Side-chain swaps in a nanobody against an ABM domain

The site posed a problem of mixed chemistry: greasy side chains on helices and strands lay close to charged ones, so a binder had to cover nonpolar surface without stranding polar groups. The target was a eukaryotic ABM domain-containing protein, and the binder a nanobody, with binding loops CDR1, CDR2 and CDR3. All structures and outcomes here came from computation, not experiment.

Target: MVYTLTVHLYANEDPESIPRIKAKLIEASRVYKQDKETVDWIVMQDVHDPRAFTIVERFEQESSQKYHLENPYWKTFDPYVVPLLGKPMDLRRHEELDISKEVKVPA

Starting nanobody: DVQLVESGGGLVQPGGSLRLSCAYSGSISNIWSMDWYRQAPGKERELVAGIARSFLVGADSTNYADSVKGRFTISRDSAKNTVYLQMNSLKPEDTAVYYCNAVRLSFGGGEDYWGQGTQVTVSS

Predicted structure:
């Protein structure tokens, strides 16, 4: 079952934080999408609030996160990004719902 | 501030074992990583082992220098506010001063803290 994390980031008020977060997210996406058992590693900026960013981390299964943790890149990511934020990252964990077969929606 | 105190160093024969301790105190709620470094005479300080929390997956991870993998183990006892480095199969090249390091990350900045070090000597 594909195991998916969403992470919401919000830049602090320093005007340099937005371009720095954006650049770091782009680099991180290119690095992490290459990790073993990583389906995709998507980075996005809100269309209305340029301080708001979202990451979608898609893994083949929950245990696949170990390959992300084994990639030393994450130790360079957190120290760079966390000081640029105005509030804590909001991390949520999901199993992607299987849509391959029709289901009956209850009344 | 964070205060770090290392202990457990000493003189040991090749093949022996030691366990280093790093007691931490103070403003410890925002500590992102706890790491062991070592510095031999005339050499640059190098990372030996670390424990850090990845904000991207919300989980702790350990890592090791290649030279110590399979011989050294880092662990944390949160009830005692102590990080340990279990060193097995010690070799003369492990001789160094070992330092505990803590990195605290916060919004708007980051800080790192160092202990004073503990000497490990591996000799016949």
């Amino acid at each position: 079952m594909v195991y998916t994390l969403t992470v919401h980031l919000y830049a602090n008020e320093d005007p340099e934080s937005i371009p720095r977060i954006k650049a770091k997210l782009i680099e991180a996406s290119r690095v992490y999408k290459q990790d073993k058992e990583t389906v995709d590693w998507i980075v996005m900026q809100d269309v209305h609030d340029p301080r708001a960013f979202t990451i979608v981390e898609r893994f083949e299964q929950e245990s696949s996160q170990k390959y992300h943790l084994e990639n030393p890149y994450w130790k360079t990511f957190d120290p760079y990004v966390v000081p640029l934020l105005g509030k804590p990252m909001d991390l949520r964990r999901h199993e992607e719902l299987d849509i391959s077969k029709e289901v009956k929606v209850p009344a | 501030d964070v205060q770090l105190v290392e202990s457990g160093g000493g003189l040991v024969q090749p093949g022996g074992s030691l366990r280093l301790s790093c007691a931490y105190s103070g403003s410890i709620s925002n500590i992102w990583s706890m790491d062991w470094y070592r510095q031999a005479p005339g050499k640059e300080r190098e990372l030996v082992a670390g424990i850090a929390r990845s904000f991207l997956v919300g989980a702790d991870s350990t890592n090791y220098a290649d030279s110590v993998k399979g011989r050294f183990t880092i662990s944390r006892d949160s009830a005692k506010n102590t990080v340990y480095l279990q060193m097995n199969s010690l070799k003369p090249e492990d001789t160094a001063v070992y330092y505990c390091n803590a990195v605290r990350l916060s919004f708007g900045g980051g800080e790192d803290y160092w202990g004073q070090g503990t000497q490990v000597t591996v000799s016949s």

Residues were numbered sequentially along each chain, not by an antibody scheme. Each mutant was built on the best design so far and compared with it.

Mutant 1. The swap L56F replaced a CDR2 leucine that lay against the target's Tyr32, Trp41, His68 and Phe77. The predicted hold on the target became tighter, and the swap was kept. The ring still met Phe77 but otherwise had new neighbours: Val7, Leu9 and Ile55 on the strands, along with Asp78, Val81, Val82 and Met89. A larger, flat side chain probably filled this mostly nonpolar pocket more completely.

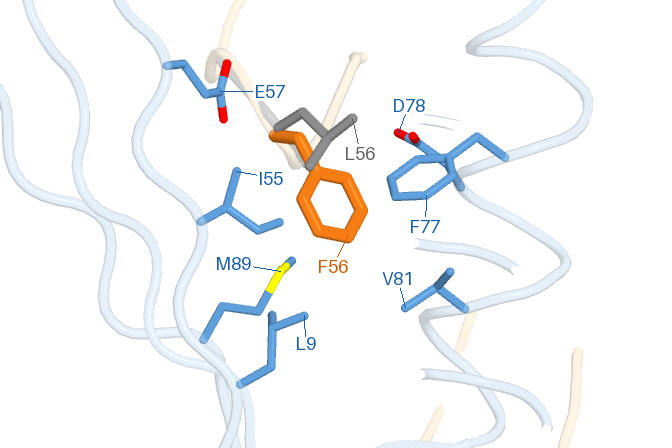
L56F near the target's Leu9, Ile55, Phe77 and Val81, with the old side chain gray, the new one orange and target residues blue. Each close-up shows one of several predicted models, with close polar atoms joined by dashes; the text counts only contacts that most of the models share.

Mutant 2. V57I came paired with S106A. In CDR2, Val57 touched the target's Leu5, His68 and Leu69, and its backbone hydrogen-bonded to Arg93; in CDR3, Ser106 only grazed Val82 and Pro83. Predicted affinity improved, and both swaps were carried forward. Ile57 traded Leu5 for Phe59 and Gln65, Ala106 merely brushed Pro83, and the binder's Trp32 and Leu105 lost contact with Asp78. Isoleucine's longer reach may have helped, but neither swap was tested alone.

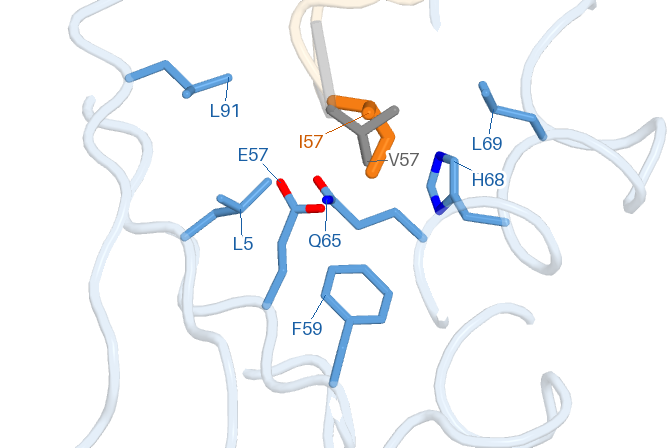
V57I among the target's Leu5, Phe59, Gln65, His68 and Leu69.

Mutant 3. S54V changed a CDR2 serine that rested on the target's Trp74. Once it was introduced, the predicted verdict for binding was improvement, and the swap stayed. Val54 touched Leu69 as well as Trp74, although the binder's Ile57 gave up Leu69. A small hydrocarbon probably suited these two greasy helix residues better than a hydroxyl did.

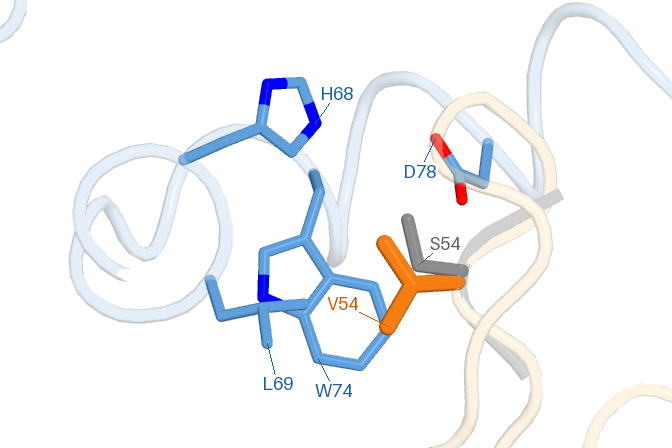
S54V beside the target's Leu69 and Trp74.

Mutant 4. S29W altered a CDR1 serine with no lasting target contact. The modelled consequence was strengthened binding, so this became the best design so far. Trp29 lay against the target's Lys87 and Pro88, while the binder's Ile57 regained Leu5 and Leu69 and left Gln65. The indole seemed to extend the interface, since proline rings and the carbon chain of lysine both make good surfaces for an aromatic face.

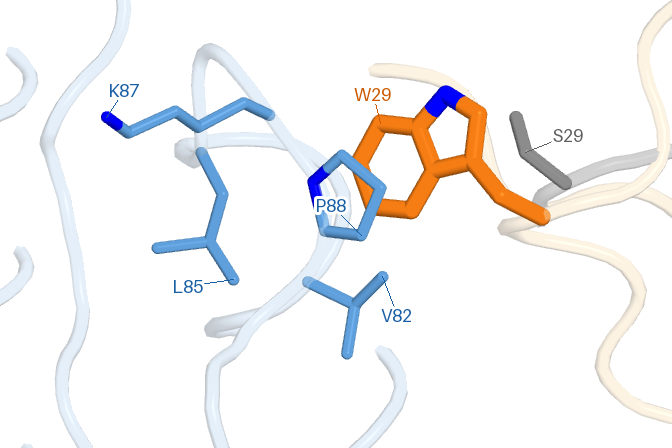
S29W next to the target's Lys87 and Pro88.

Mutant 5. F55A removed a CDR2 ring that contacted the target's Asp78, Val82 and Met89, at a position whose backbone hydrogen-bonded to Asp78. Following the swap, predicted binding was greatly reduced, and Phe55 was retained. Ala55 preserved the hydrogen bond and the Asp78 contact but reached neither Val82 nor Met89. The ring's nonpolar packing therefore appeared to supply something the backbone bond could not.

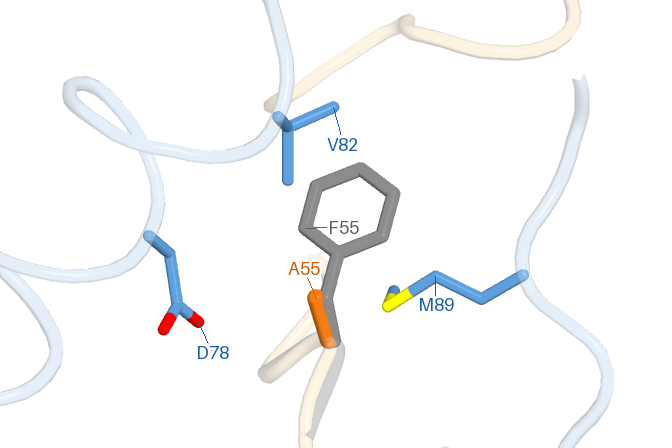
F55A with the target's Asp78, Val82 and Met89.

Mutant 6. L105I changed a CDR3 leucine that sat on the target's Pro79, Val82 and Pro83. With it applied, binding was predicted to be reduced, and the swap was dropped. Ile105 touched the same residues, so the contacts did not explain the loss. Moving the branch closer to the backbone may have spoiled the fit against the helix.

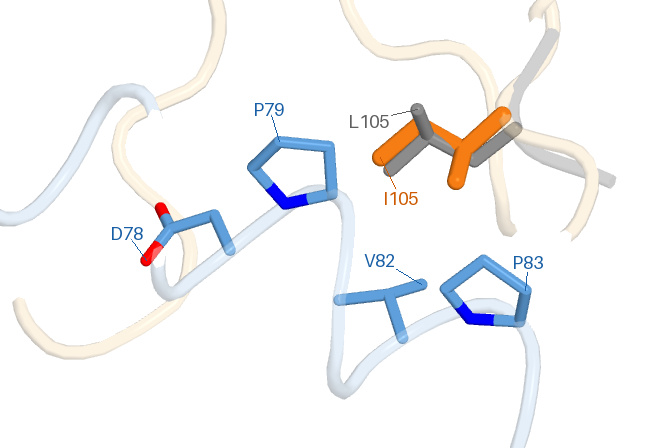
L105I against the target's Pro79, Val82 and Pro83.

Mutant 7. V54T put a hydroxyl in place of a methyl on the valine touching the target's Leu69 and Trp74. The computed hold on the target was looser, and Val54 stayed. Thr54 met only Trp74, as serine had, and the binder's Gly58 lost its backbone hydrogen bond to Arg93. Because threonine and valine are nearly the same shape, polarity was the likely cause.

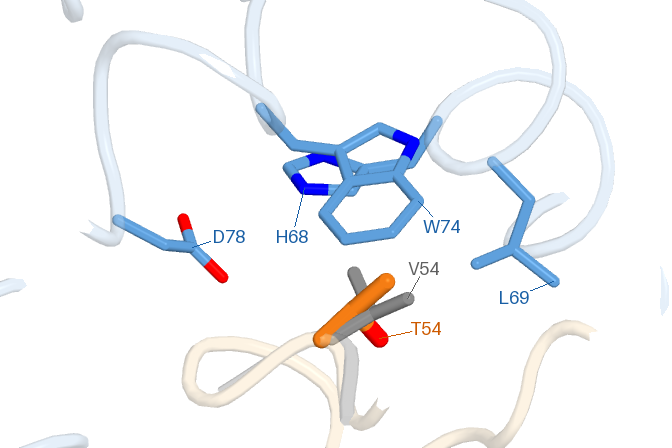
V54T near the target's Leu69 and Trp74.

Mutant 8. F107R and G110A were made together in CDR3. By this stage Phe107 touched the target's Arg20 and Leu84, while Gly110 had no settled contact. Predicted affinity improved, and both swaps joined the best design so far. Arg107 lay against Asn12 and formed a salt bridge with Glu13, whereas Ala110 still had no regular partner. Charge pairing was a plausible reason, though an effect of alanine on the loop's shape could not be separated from it.

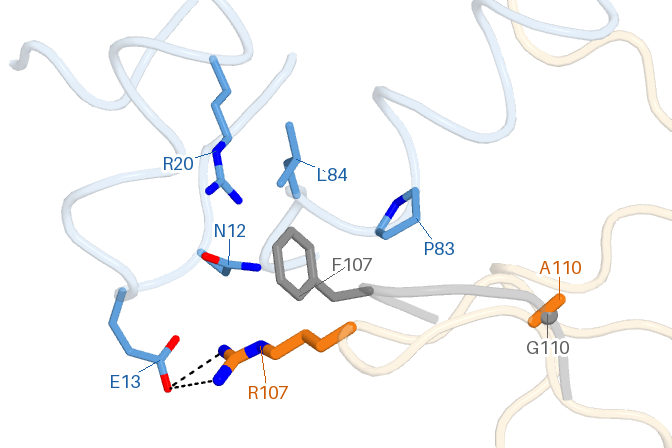
F107R, made with G110A, near the target's Asn12, Glu13, Arg20 and Leu84.

Mutant 9. G58P replaced the CDR2 glycine whose backbone hydrogen-bonded to the target's Arg93. The predicted verdict for binding was impairment, and the swap was discarded. Pro58 touched Leu91, but the hydrogen bond vanished, and the binder's Phe56 lost Val81 while Ile57 lost Leu5 and Phe59. Proline restricts the backbone and has no amide hydrogen, either of which could have unsettled this stretch.

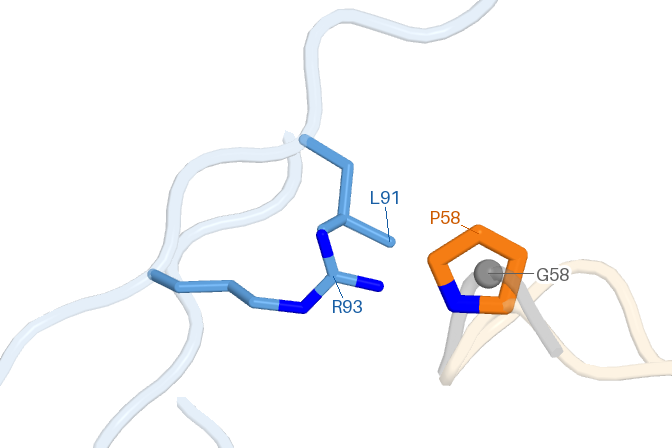
G58P beside the target's Leu91 and Arg93.

Mutant 10. L105V shortened the leucine lying on the target's Pro79, Val82 and Pro83. The expected consequence was weakened binding, so Leu105 remained. Val105 had the same neighbours, again leaving no explanation in the contacts. Like isoleucine, valine branches next to the backbone and may have covered the patch less snugly.

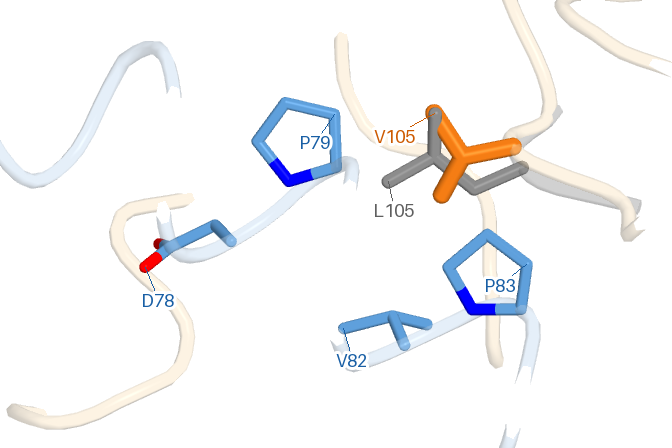
L105V against the target's Pro79, Val82 and Pro83.

Mutant 11. G58R added a long, charged side chain where glycine's backbone bonded to the target's Arg93. Following the swap, modelled binding was essentially unaltered, and the best design so far kept its glycine. Arg58 preserved that bond, touched Leu91 and hydrogen-bonded to Leu91's backbone. These additions brought no evident gain, perhaps because ordering a flexible side chain has a cost. Taken with proline, this suggested that the backbone mattered most here.

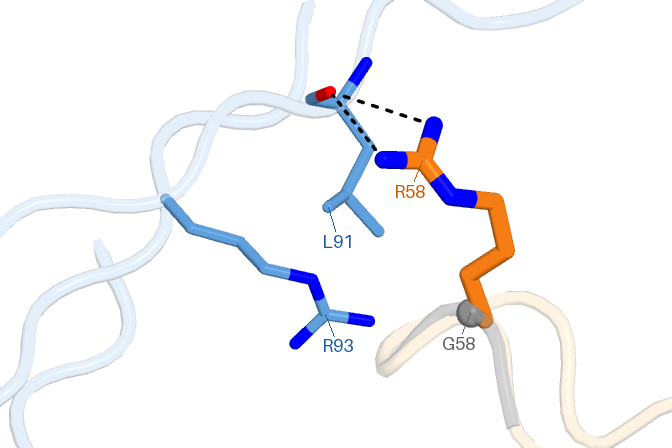
G58R with the target's Leu91 and Arg93.

Mutant 12. L105N placed an amide of similar size where leucine touched the target's Pro79, Val82 and Pro83. With it applied, predicted binding was sharply reduced, and the swap was set aside. Asn105 stayed on the prolines but lost Val82. An amide probably gave up favourable bonds to water here and found little to replace them.

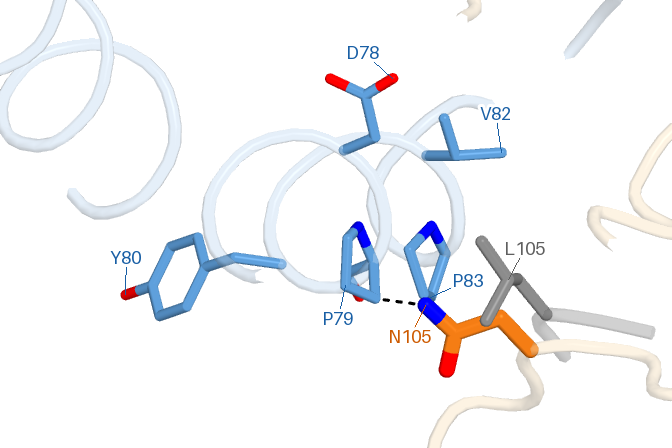
L105N near the target's Pro79, Val82 and Pro83.

Mutant 13. L105D and R107P changed both the leucine on the target's Pro79, Val82 and Pro83 and the arginine at Asn12 and Glu13. The predicted hold became much looser, and neither swap was kept. Asp105 lost Val82, Pro107 only skimmed Pro83 and made no salt bridge, and the binder's Trp32 left Lys75 and Pro79. A carboxylate on a greasy patch near the target's Asp78 and the missing charge pair could each have contributed.

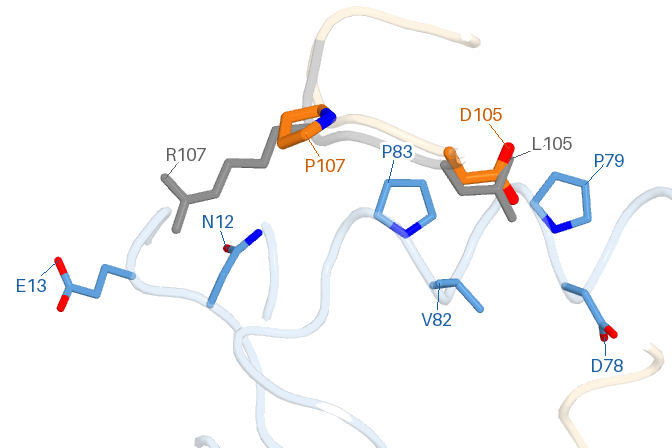
L105D and R107P with the target's Asn12, Glu13, Pro79, Val82 and Pro83.

Mutant 14. V54M and F55I altered adjacent CDR2 residues: the valine on the target's Leu69 and Trp74, and the phenylalanine on Asp78, Val82 and Met89. Computed affinity was badly compromised, and both swaps were dropped. Met54 kept valine's partners, and Ile55 kept the backbone bond but no longer packed against Asp78. The binder's Phe56 gained Val82 but lost the target's Val7 and Ile55. Either swap might have shifted that ring in its pocket.

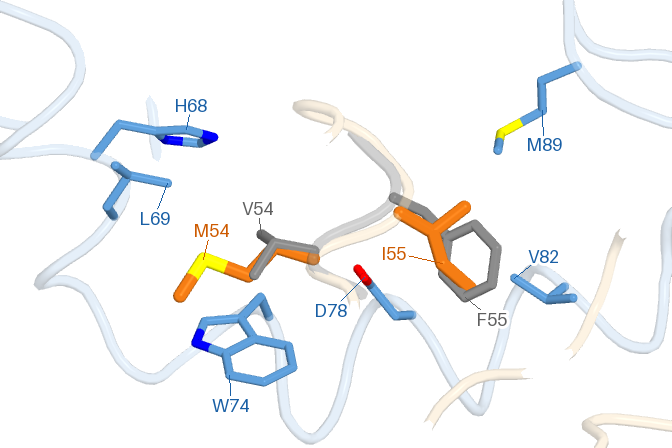
V54M and F55I among the target's Leu69, Trp74, Asp78, Val82 and Met89.

Mutant 15. W32I and F56I replaced two aromatics: CDR1's Trp32, on the target's Trp74, Lys75 and Pro79, and Phe56, in the pocket that included Val7, Leu9 and Phe77. The predicted verdict was severe impairment, and both rings were retained. The mutant could not be placed reliably on the target, so its contacts were unknown. Losing so much packing surface was a likely cause, but the blame could not be divided.

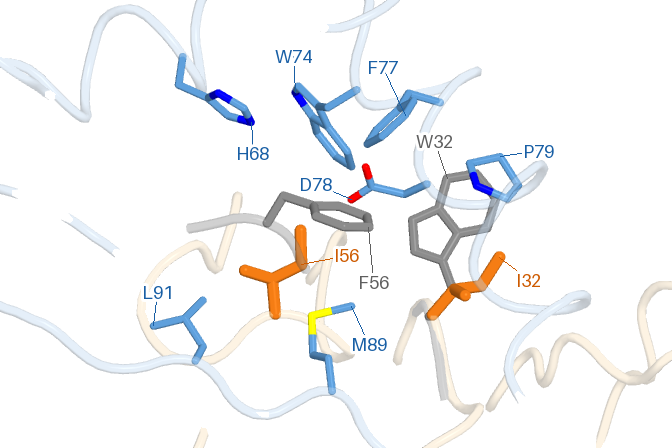
W32I and F56I, laid onto the earlier design's pose, near the target's Trp74, Phe77, Pro79 and Met89.

Mutant 16. F55L and L105I changed the phenylalanine on the target's Asp78, Val82 and Met89 and the leucine on Pro79, Val82 and Pro83. The modelled consequence was greatly weakened binding, and neither swap was adopted. Both residues kept all their partners, so the contacts offered no explanation. L105I alone had cost less, albeit in an earlier design, hinting that leucine was also a poor stand-in for the ring at position 55.

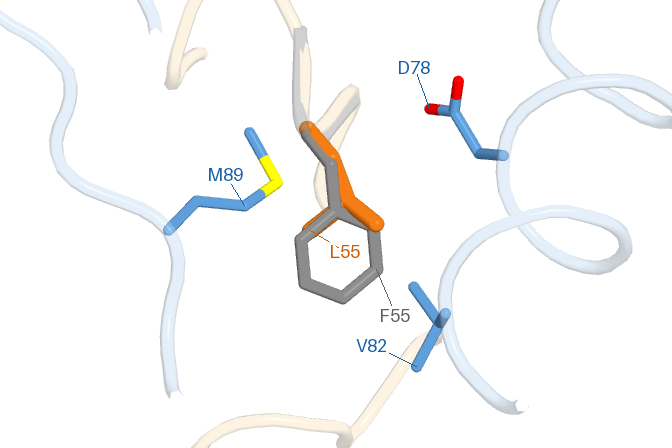
F55L beside the target's Asp78, Val82 and Met89.

The best design overall was mutant 8, carrying S29W, S54V, L56F, V57I, S106A, F107R and G110A. It was predicted to bind far better than the starting nanobody, with a confidently modelled interface.

Final nanobody: DVQLVESGGGLVQPGGSLRLSCAYSGSIWNIWSMDWYRQAPGKERELVAGIARVFFIGADSTNYADSVKGRFTISRDSAKNTVYLQMNSLKPEDTAVYYCNAVRLARGGAEDYWGQGTQVTVSS

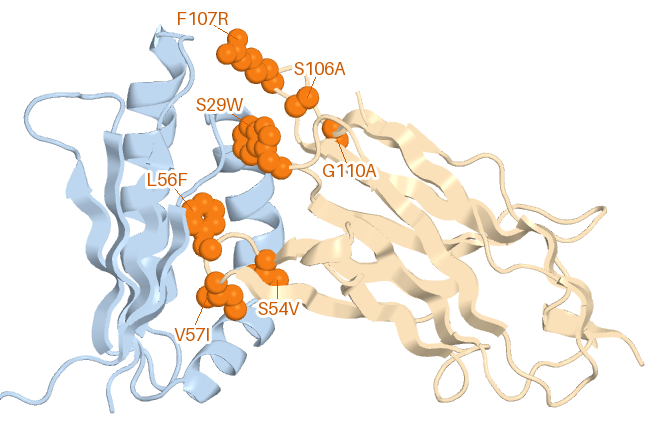
The final complex, with the target pale blue, the binder pale orange and side chains that differ from the start shown as orange spheres.

For this target, the predictions favoured a nonpolar CDR2 at the centre: Phe56 in the pocket between strands and helix, Phe55 over the target's Val82 and Met89, and Val54 on Leu69 and Trp74. Backbone hydrogen bonds ran from binder position 55 to the target's Asp78, and from 57 and 58 to Arg93. Around this centre they favoured Leu105 on the target's Pro79, Val82 and Pro83, and Trp29 on Leu85, Lys87 and Pro88. Trp32 on the target's Trp74, Ile57 near Leu69 and Arg107 opposite Glu13 also belonged to the preferred interface, though each was only changed alongside another swap. The predictions argued against polar groups at binder positions 54 and 105, isoleucine or valine at 105, proline at 58, and trading the aromatic rings of the centre for smaller aliphatic side chains.